# Editing a minibinder against a Sinorhizobium diguanylate cyclase

Target, a diguanylate cyclase from Sinorhizobium (possibly a single domain): MARASSLIARLEKSDEPAYAMMIDIDHFKVINDTHGHAVGDHVLQVVARTIRANLRIDDLFGRLGGEEFAIVLARQSPEDARDVAEHFLRAIRSTAIDLAHGGRLSVTASIGIATSAQPEMGLTHLLSQADVALYGAKAAGRDRVGEPISSAKRGALLEKAANI

Starting binder, 68 residues: MEFDPEDDEVFAAFREIAAFFARRLARDSDDALEITARQYESDGGRYVYFYVNNNGKSYRVEFYKKLR

Folding the sequences together gives this model.
Amino acid sequence: MARASSLIARLEKSDEPAYAMMIDIDHFKVINDTHGHAVGDHVLQVVARTIRANLRIDDLFGRLGGEEFAIVLARQSPEDARDVAEHFLRAIRSTAIDLAHGGRLSVTASIGIATSAQPEMGLTHLLSQADVALYGAKAAGRDRVGEPISSAKRGALLEKAANI
Amino acid sequence: MEFDPEDDEVFAAFREIAAFFARRLARDSDDALEITARQYESDGGRYVYFYVNNNGKSYRVEFYKKLR
């Protein structure tokens, strides 16, 4: 059985970084509570379709339970993961969702991104970093991209923690 | 058994993502996750569905990889 870490290693054999994104639809419970479960399911379908339309070959996309999505980018591009994440946010924000009774709904999402600085640590580690970044984006007010703590910031935090 | 090597790597990646998500839902479950999968190709891509049963809750996780 092949491990998912072999996929990260294969992506890194061309010296290009790998990126992960965790995406969460903002206030999805409110959408369900206000408009019903059928509208909520439609929102999920529209958002998934919007993301799929913006993927490249070999990108991995997952629609996780509820309102969460994950993306692993296999990219050889000077464009950084933040620019790609901002593009997804704009595409989701600009996509109108038609209601059965007329009218339209717009939604936003929060995205956490992470890049593989240590490919041997595997896909689970990359996703965990993206998940932490997603939590940060939601805590900062949603409808935005969050990034993980930089290596320099992490080092400074570890020095402070080493006192006790 | 006869596998396309690319299929094995993609399946493993999706399974790892599904497992990561399942752990977030189950927090401290000691129970083994029961995961079955189905896959097919459509719309220029590959879909993989994982059916996860964890602690009496079951759900479906859908994955997609663009092929063309």
């Amino acid at each position: 059985m092949a491990r998912a870490s072999s996929l990260i290693a294969r992506l890194e054999k061309s010296d290009e970084p790998a990126y992960a994104m965790m995406i969460d639809i903002d206030h999805f419970k409110v959408i369900n509570d206000t408009h019903g479960h059928a509208v909520g399911d439609h929102v999920l379908q529209v958002v998934a379709r919007t993301i799929r339309a913006n993927l490249r070959i070999d990108d991995l996309f997952g629609r996780l339970g509820g309102e969460e999505f994950a993306i692993v980018l296999a990219r050889q591009s000077p464009e950084d993961a933040r620019d790609v994440a901002e593009h997804f946010l704009r595409a989701i924000r600009s996509t109108a969702i038609d209601l059965a009774h007329g009218g339209r709904l717009s939604v936003t999402a929060s995205i956490g991104i992470a890049t593989s600085a240590q490919p041997e640590m595997g896909l689970t580690h990359l996703l965990s970093q993206a998940d932490v970044a997603l939590y940060g984006a939601k805590a900062a007010g949603r409808d935005r991209v969050g990034e993980p703590i930089s290596s320099a910031k992490r080092g400074a935090l570890l020095e402070k923690a080493a006192n006790i | 058994m006869e596998f396309d090597p690319e299929d094995d790597e993609v399946f493993a990646a999706f399974r790892e993502i599904a497992a990561f998500f399942a752990r977030r839902l189950a927090r401290d479950s000691d129970d083994a996750l029961e995961i079955t999968a189905r896959q097919y190709e459509s719309d220029g891509g590959r879909y993989v569905y994982f059916y996860v049963n964890n602690n009496g809750k079951s759900y479906r996780v859908e994955f997609y990889k663009k092929l063309r």

The binder's first helix lies against target Leu7, Leu123 and Leu127 and reaches the acidic Glu68 and Asp131. Its third strand pairs with the target strand carrying Leu60 through Leu64, ending beside the loop from Leu55 to Asp59. All structures and binding effects here are computed, not measured.

## Trial 1: A12R and K65R

Binder Ala12 grazes target Arg3 and Ala4, while binder Lys65 packs against target Leu60 and forms a salt bridge with Asp58. The variant's predicted interaction is about as strong as the starting design's, which remains the current lead. Arg65 reproduces the lysine's contacts, and Arg12 only brings a like charge near target Arg3.

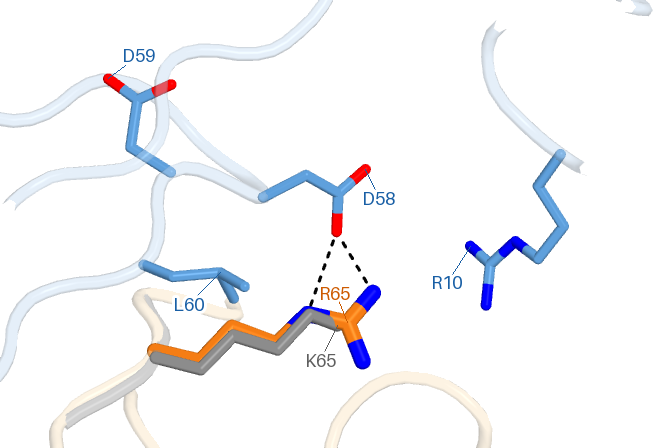
K65R near target Asp58 and Leu60, with the old side chain gray, the new one orange and target residues blue. In every panel, a dashed line is a polar contact in that particular model; the discussion ignores those that don't recur across predictions.

## Trial 2: F20Y and L25R

In the first helix, Phe20 rests on target Thr124, Leu127 and Ser128, and Leu25 has no steady partner. Predicted binding improves, and both edits are carried forward. Tyr20 keeps the ring's packing and adds a hydrogen bond to target Asp131, while Arg25 brushes target Leu64 and Gly65. Tyrosine plausibly suits this boundary between hydrophobic and charged surface, though either edit could contribute.

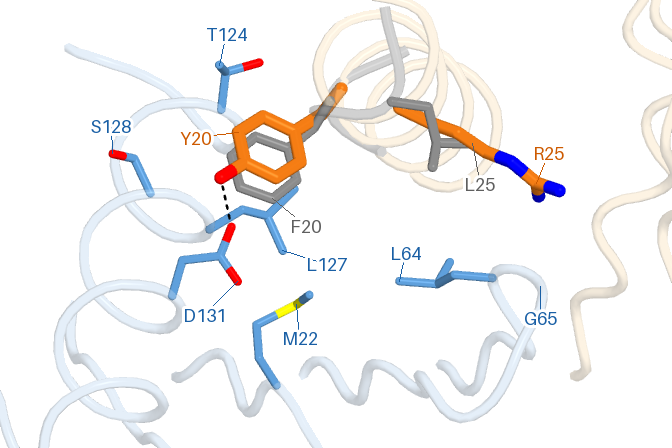
F20Y and L25R with target Leu64, Gly65, Leu127 and Asp131.

## Trial 3: E16D and R24F

Binder Glu16 packs against target Ala4 and Leu123 and hydrogen-bonds to Thr124. Binder Arg24 forms salt bridges with target Glu68 and Asp131. These edits sharply lower predicted affinity and are dropped. The variant has no reliable bound position to inspect, but phenylalanine cannot pair with carboxylates, and the shorter aspartate may fall short of target Thr124.

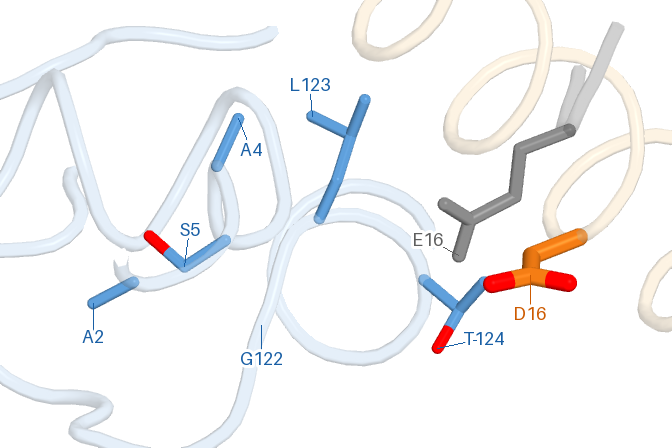
E16D near target Ala4, Leu123 and Thr124.

## Trial 4: R24N, Y64L and K66R

Binder Arg24 bridges the two target acids, Tyr64 lies on target Arg52, Leu55 and Phe61, and Lys66 touches target Arg56 and Ile57. The computed verdict is strongly detrimental, so the current lead stands. No dependable complex emerges. Removing a charge from the helix and a ring from the strand may weaken both halves of the interface.

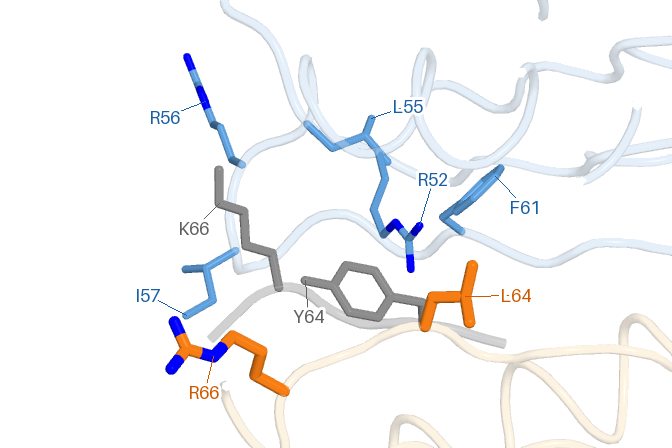
Y64L and K66R with target Arg52, Leu55, Arg56, Ile57 and Phe61.

## Trial 5: E16Y and K66F

Aromatic rings replace binder Glu16, which meets target Ala4, Leu123 and Thr124, and binder Lys66, which meets target Arg56 and Ile57. The modelled interaction loses much of its strength, and neither edit is kept. Placement on the target is again uncertain. A rigid ring may fit poorly at either position.

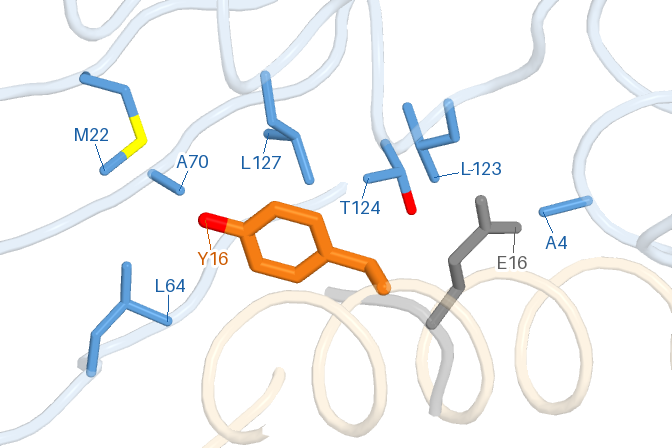
E16Y laid onto the earlier design's pose, near target Ala4, Leu123, Thr124 and Leu127.

## Trial 6: Y47W and K66S

Tyr47, on the binder's second strand, only skims target Arg52, while binder Lys66 lies against target Arg56 and Ile57. Binding is expected to improve, making this the current lead. Trp47 now packs on target Arg52, and Ser66 retains Ile57. Binder Lys65 trades its salt bridge for a hydrogen bond to the target's Ile57 backbone. The broad indole is a good partner for arginine and may explain the gain, although it is not tested alone.

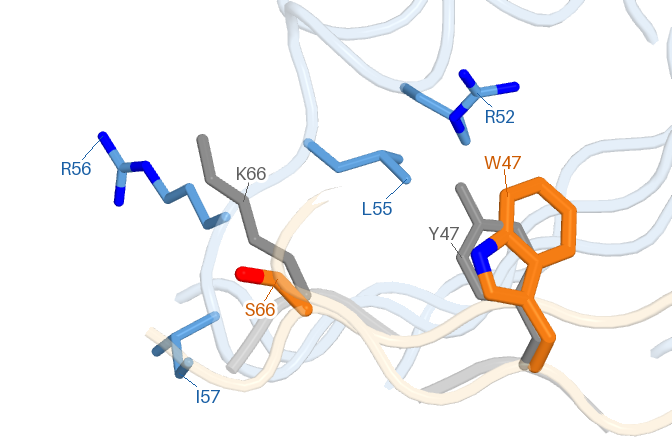
Y47W and K66S with target Arg52, Leu55, Arg56 and Ile57.

## Trial 7: E16T, F21V, V61F and S66K

Binder Glu16 now touches target Leu123, and binder Ser66 touches target Ile57. Binder Phe21 and Val61 share target Leu64, with Phe21 also reaching Met22. The edits raise predicted affinity, and all are kept.

Thr16 stays on target Leu123, while Val21 and Phe61 both cover target Leu64, exchanging large and small side chains. The restored Lys66 hydrogen-bonds to the target backbone at Leu55, Asp58 and Asp59. Binder Arg25 gains a salt bridge to target Glu68 and a hydrogen bond to the Gly65 backbone. The benefit may come from better seating overall.

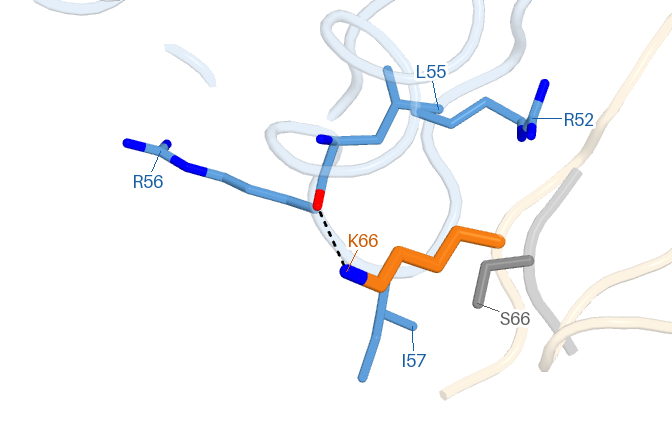
S66K beside target Leu55, Arg56 and Ile57.

## Trial 8: S29N and R68S

Both are binder loop positions: Ser29 makes no lasting contact, and the terminal Arg68 grazes target Ile57. The computed effect is beneficial, and the variant becomes the current lead. Asn29 and Ser68 contact no more than their predecessors, while binder Lys65 shifts from target Asp58 to the Ile57 backbone. These contacts do not explain the gain.

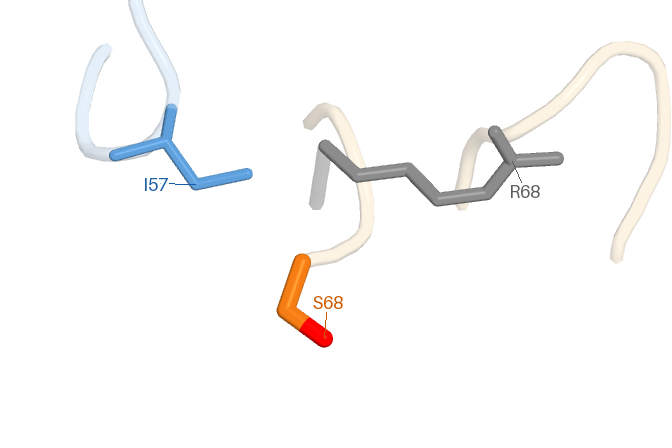
R68S beside target Ile57.

## Trial 9: E2A, D4N, F61Q and E62D

Binder Glu2 and Asp4 have no steady partners. In the third strand, Phe61 covers target Leu64, and Glu62 pairs backbone to backbone with target Arg63. The predicted interaction is far weaker than the current lead's, and the edits are discarded. Gln61 and Asp62 keep the same partners. However, a polar amide is likely a poorer cover for leucine, and aspartate tends to disfavor strands.

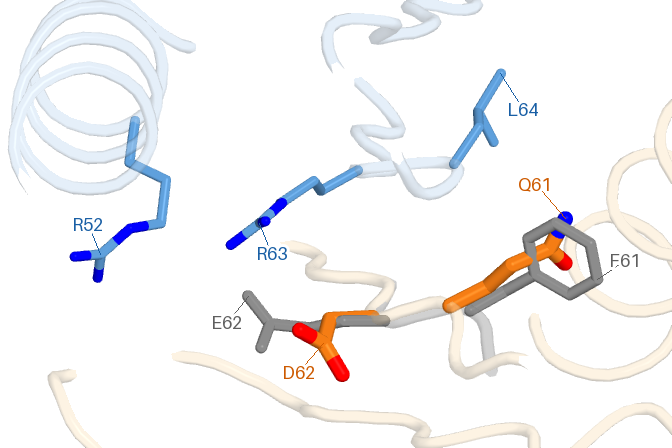
F61Q and E62D with target Arg63 and Leu64.

## Trial 10: E9P, D31A and Y40D

Early in the first helix, Glu9 packs on target Ala4, Ser5 and Leu7 and forms a salt bridge with Arg10. Binder Asp31 and Tyr40 make no steady target contact. Modelled binding improves, and the whole set is carried forward. Pro9 only brushes target Leu7, Arg10 and Leu11, but binder Ala13 now packs against Leu11. Proline can suit a helix's first turn and may reseat this one, though the distant edits could also matter.

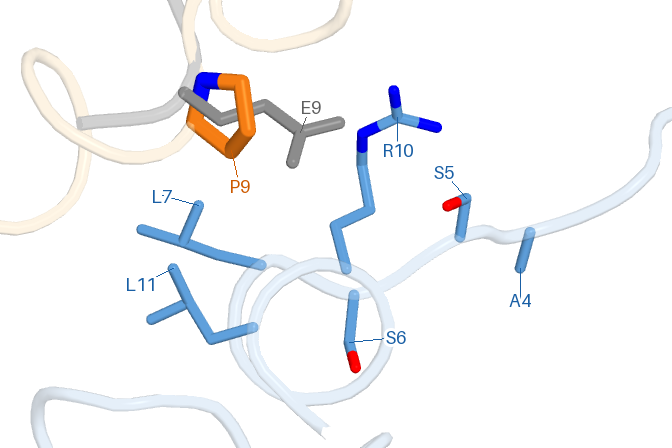
E9P near target Leu7, Arg10 and Leu11.

## Trial 11: F61I and L67E

Binder Phe61 packs on target Leu64, and binder Leu67 lightly touches target Ile57. The edits lower expected affinity and are not kept. Both new residues retain those partners, but binder Val10 and Ala13 lose target Leu60 and Leu11, respectively. The smaller Ile61 may support the helix less well, or Glu67 may sit poorly near the target's acidic Asp58 and Asp59.

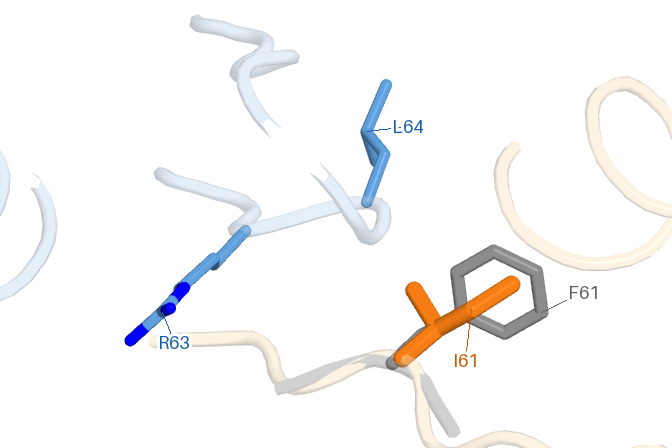
F61I with target Arg63 and Leu64.

## Trial 12: E6L and R24Y

Binder Glu6 hydrogen-bonds through its backbone to target Arg10, and binder Arg24 pairs with target Glu68 and Asp131. The prediction is strongly detrimental, leaving the current lead in place. Neither Leu6 nor Tyr24 holds a steady contact. Phenylalanine, asparagine and tyrosine at binder position 24 all accompany large losses, suggesting that its charge matters, though each comes with other edits.

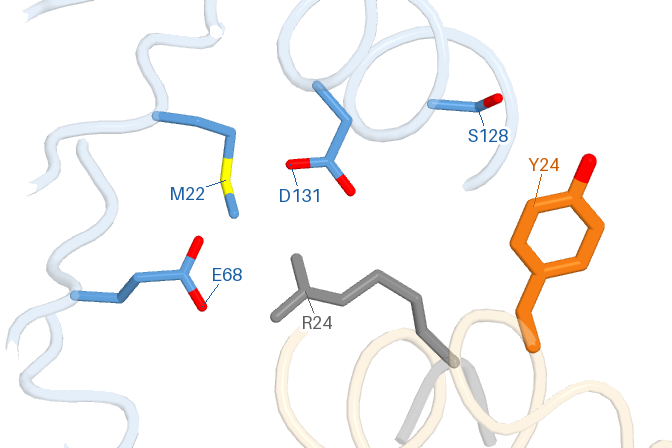
R24Y near target Glu68 and Asp131.

## Trial 13: E6K, V10L and R27L

Binder Glu6 meets target Arg10, Val10 packs on target Leu60, and Arg27 skims target Ala162 and Asn163. The computed interaction weakens greatly, and the edits are dropped. The Lys6 backbone bonds to target Arg3 instead, Leu10 stays on target Leu60, and Leu27 loses contact. Binder Ala13 also leaves target Leu11. Extra bulk at position 10, or positive charge near the target's arginines, may displace the helix.

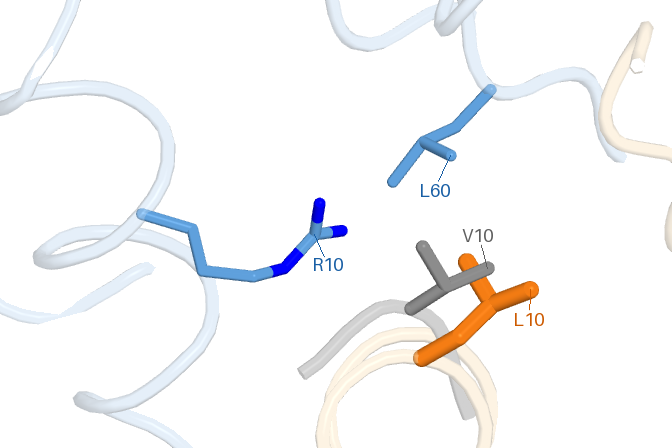
V10L with target Arg10 and Leu60.

## Trial 14: A12G, R25E, Y64G and K65R

In the helix, Ala12 touches target Leu7, and Arg25 engages target Glu68 and the backbone of Leu64 and Gly65. In the strand, Tyr64 packs on target Arg52 and Leu55, and Lys65 engages target Ile57, Asp58 and Leu60.

Predicted binding worsens markedly, so the current lead stays. Gly12 loses contact, Glu25 faces the like-charged target Glu68, Gly64 keeps only its backbone pairing, and Arg65 merely grazes the target. K65R appears tolerated in trial 1, so charge reversal and lost packing are likelier causes.

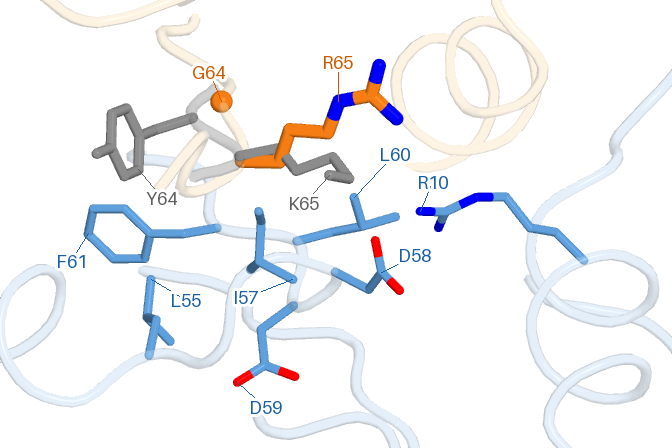
Y64G and K65R with target Leu55, Asp58, Leu60 and Phe61.

## Trial 15: Y64S and K66R

Binder Tyr64 covers target Arg52 and Leu55 and pairs with the target's Phe61 backbone. Binder Lys66 packs on target Ile57 and hydrogen-bonds to the Leu55 backbone. Modelled affinity falls steeply, and both edits are discarded. Arg66 keeps the lysine's contacts and adds others, whereas Ser64 retains only the backbone pairing. The missing ring is therefore the likelier cause.

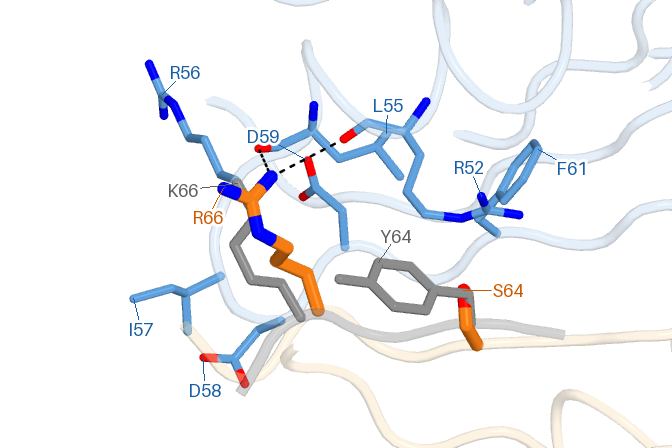
Y64S and K66R with target Arg52, Leu55, Ile57 and Phe61.

## Trial 16: A13I, R60S, Y64P and S68V

Binder Ala13 sits on target Leu11, and binder Arg60 has no steady partner. Binder Tyr64 meets target Arg52, Leu55 and Phe61, while Ser68 brushes target Ile57. The computed verdict is strongly detrimental, and the current lead is retained.

The binder shifts: Ile13 meets target Ile8, Leu60 and Leu123, Ser60 grazes target Gly65, and Val68 loses contact. Pro64 touches target Phe61 but lacks the amide hydrogen used in strand pairing, and binder Lys65 and Lys66 lose their bonds to the target backbone. Broken pairing and a crowded helix are both plausible causes.

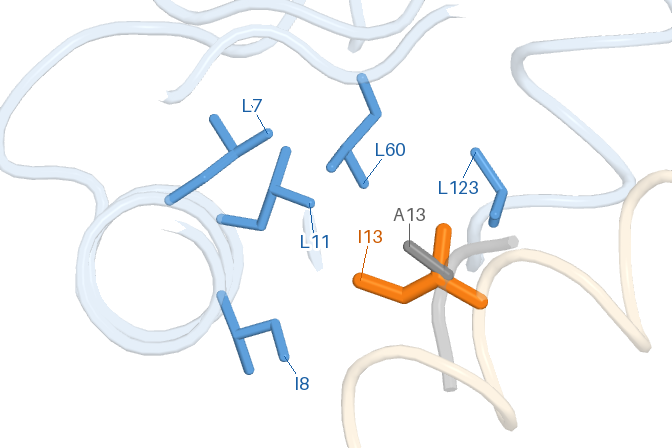
A13I among target Ile8, Leu11, Leu60 and Leu123.

## The final design

The best design comes from trial 10 and is predicted to bind far better than the start, with a confidently modelled interface.

Final binder: MEFDPEDDPVFAAFRTIAAYVARRRARDNDAALEITARQDESDGGRWVYFYVNNNGKSYRFEFYKKLS

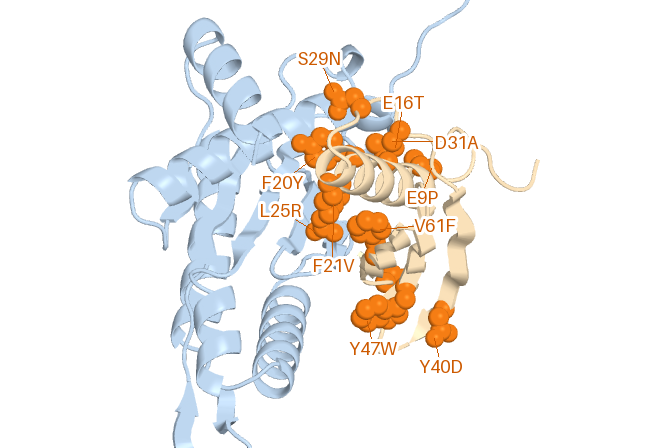
The final complex, with the target pale blue, the binder pale orange and side chains that differ from the start as orange spheres.

## What the predictions favor

Because the edits come in groups, single-position preferences remain inferences. On the binder's helix, the predictions favor compact residues at 10, 13 and 16, against target Leu60, Leu11 and Leu123, respectively. Binder Phe14 and Ile17 add hydrophobic packing on target Leu60 and Leu127. Farther along, Tyr20 both packs and hydrogen-bonds to target Asp131, while Arg24 and Arg25 supply positive charge to the acidic patch of target Glu68 and Asp131.

On the binder's sheet, they favor intact backbone pairing at 62 and 64, with Phe61 and Phe63 joining the helix's Val21 over target Leu64. Trp47 and Tyr64 provide aromatic faces for target Arg52, and lysines at 65 and 66 hold the target loop from Leu55 to Asp58.

The binder changes to avoid are removing the charge at 24, reversing it at 25, and losing the ring or strand geometry at 64. A polar residue at 61, extra bulk at 10, 13 or 16, and replacement of Glu6 also accompany large predicted losses.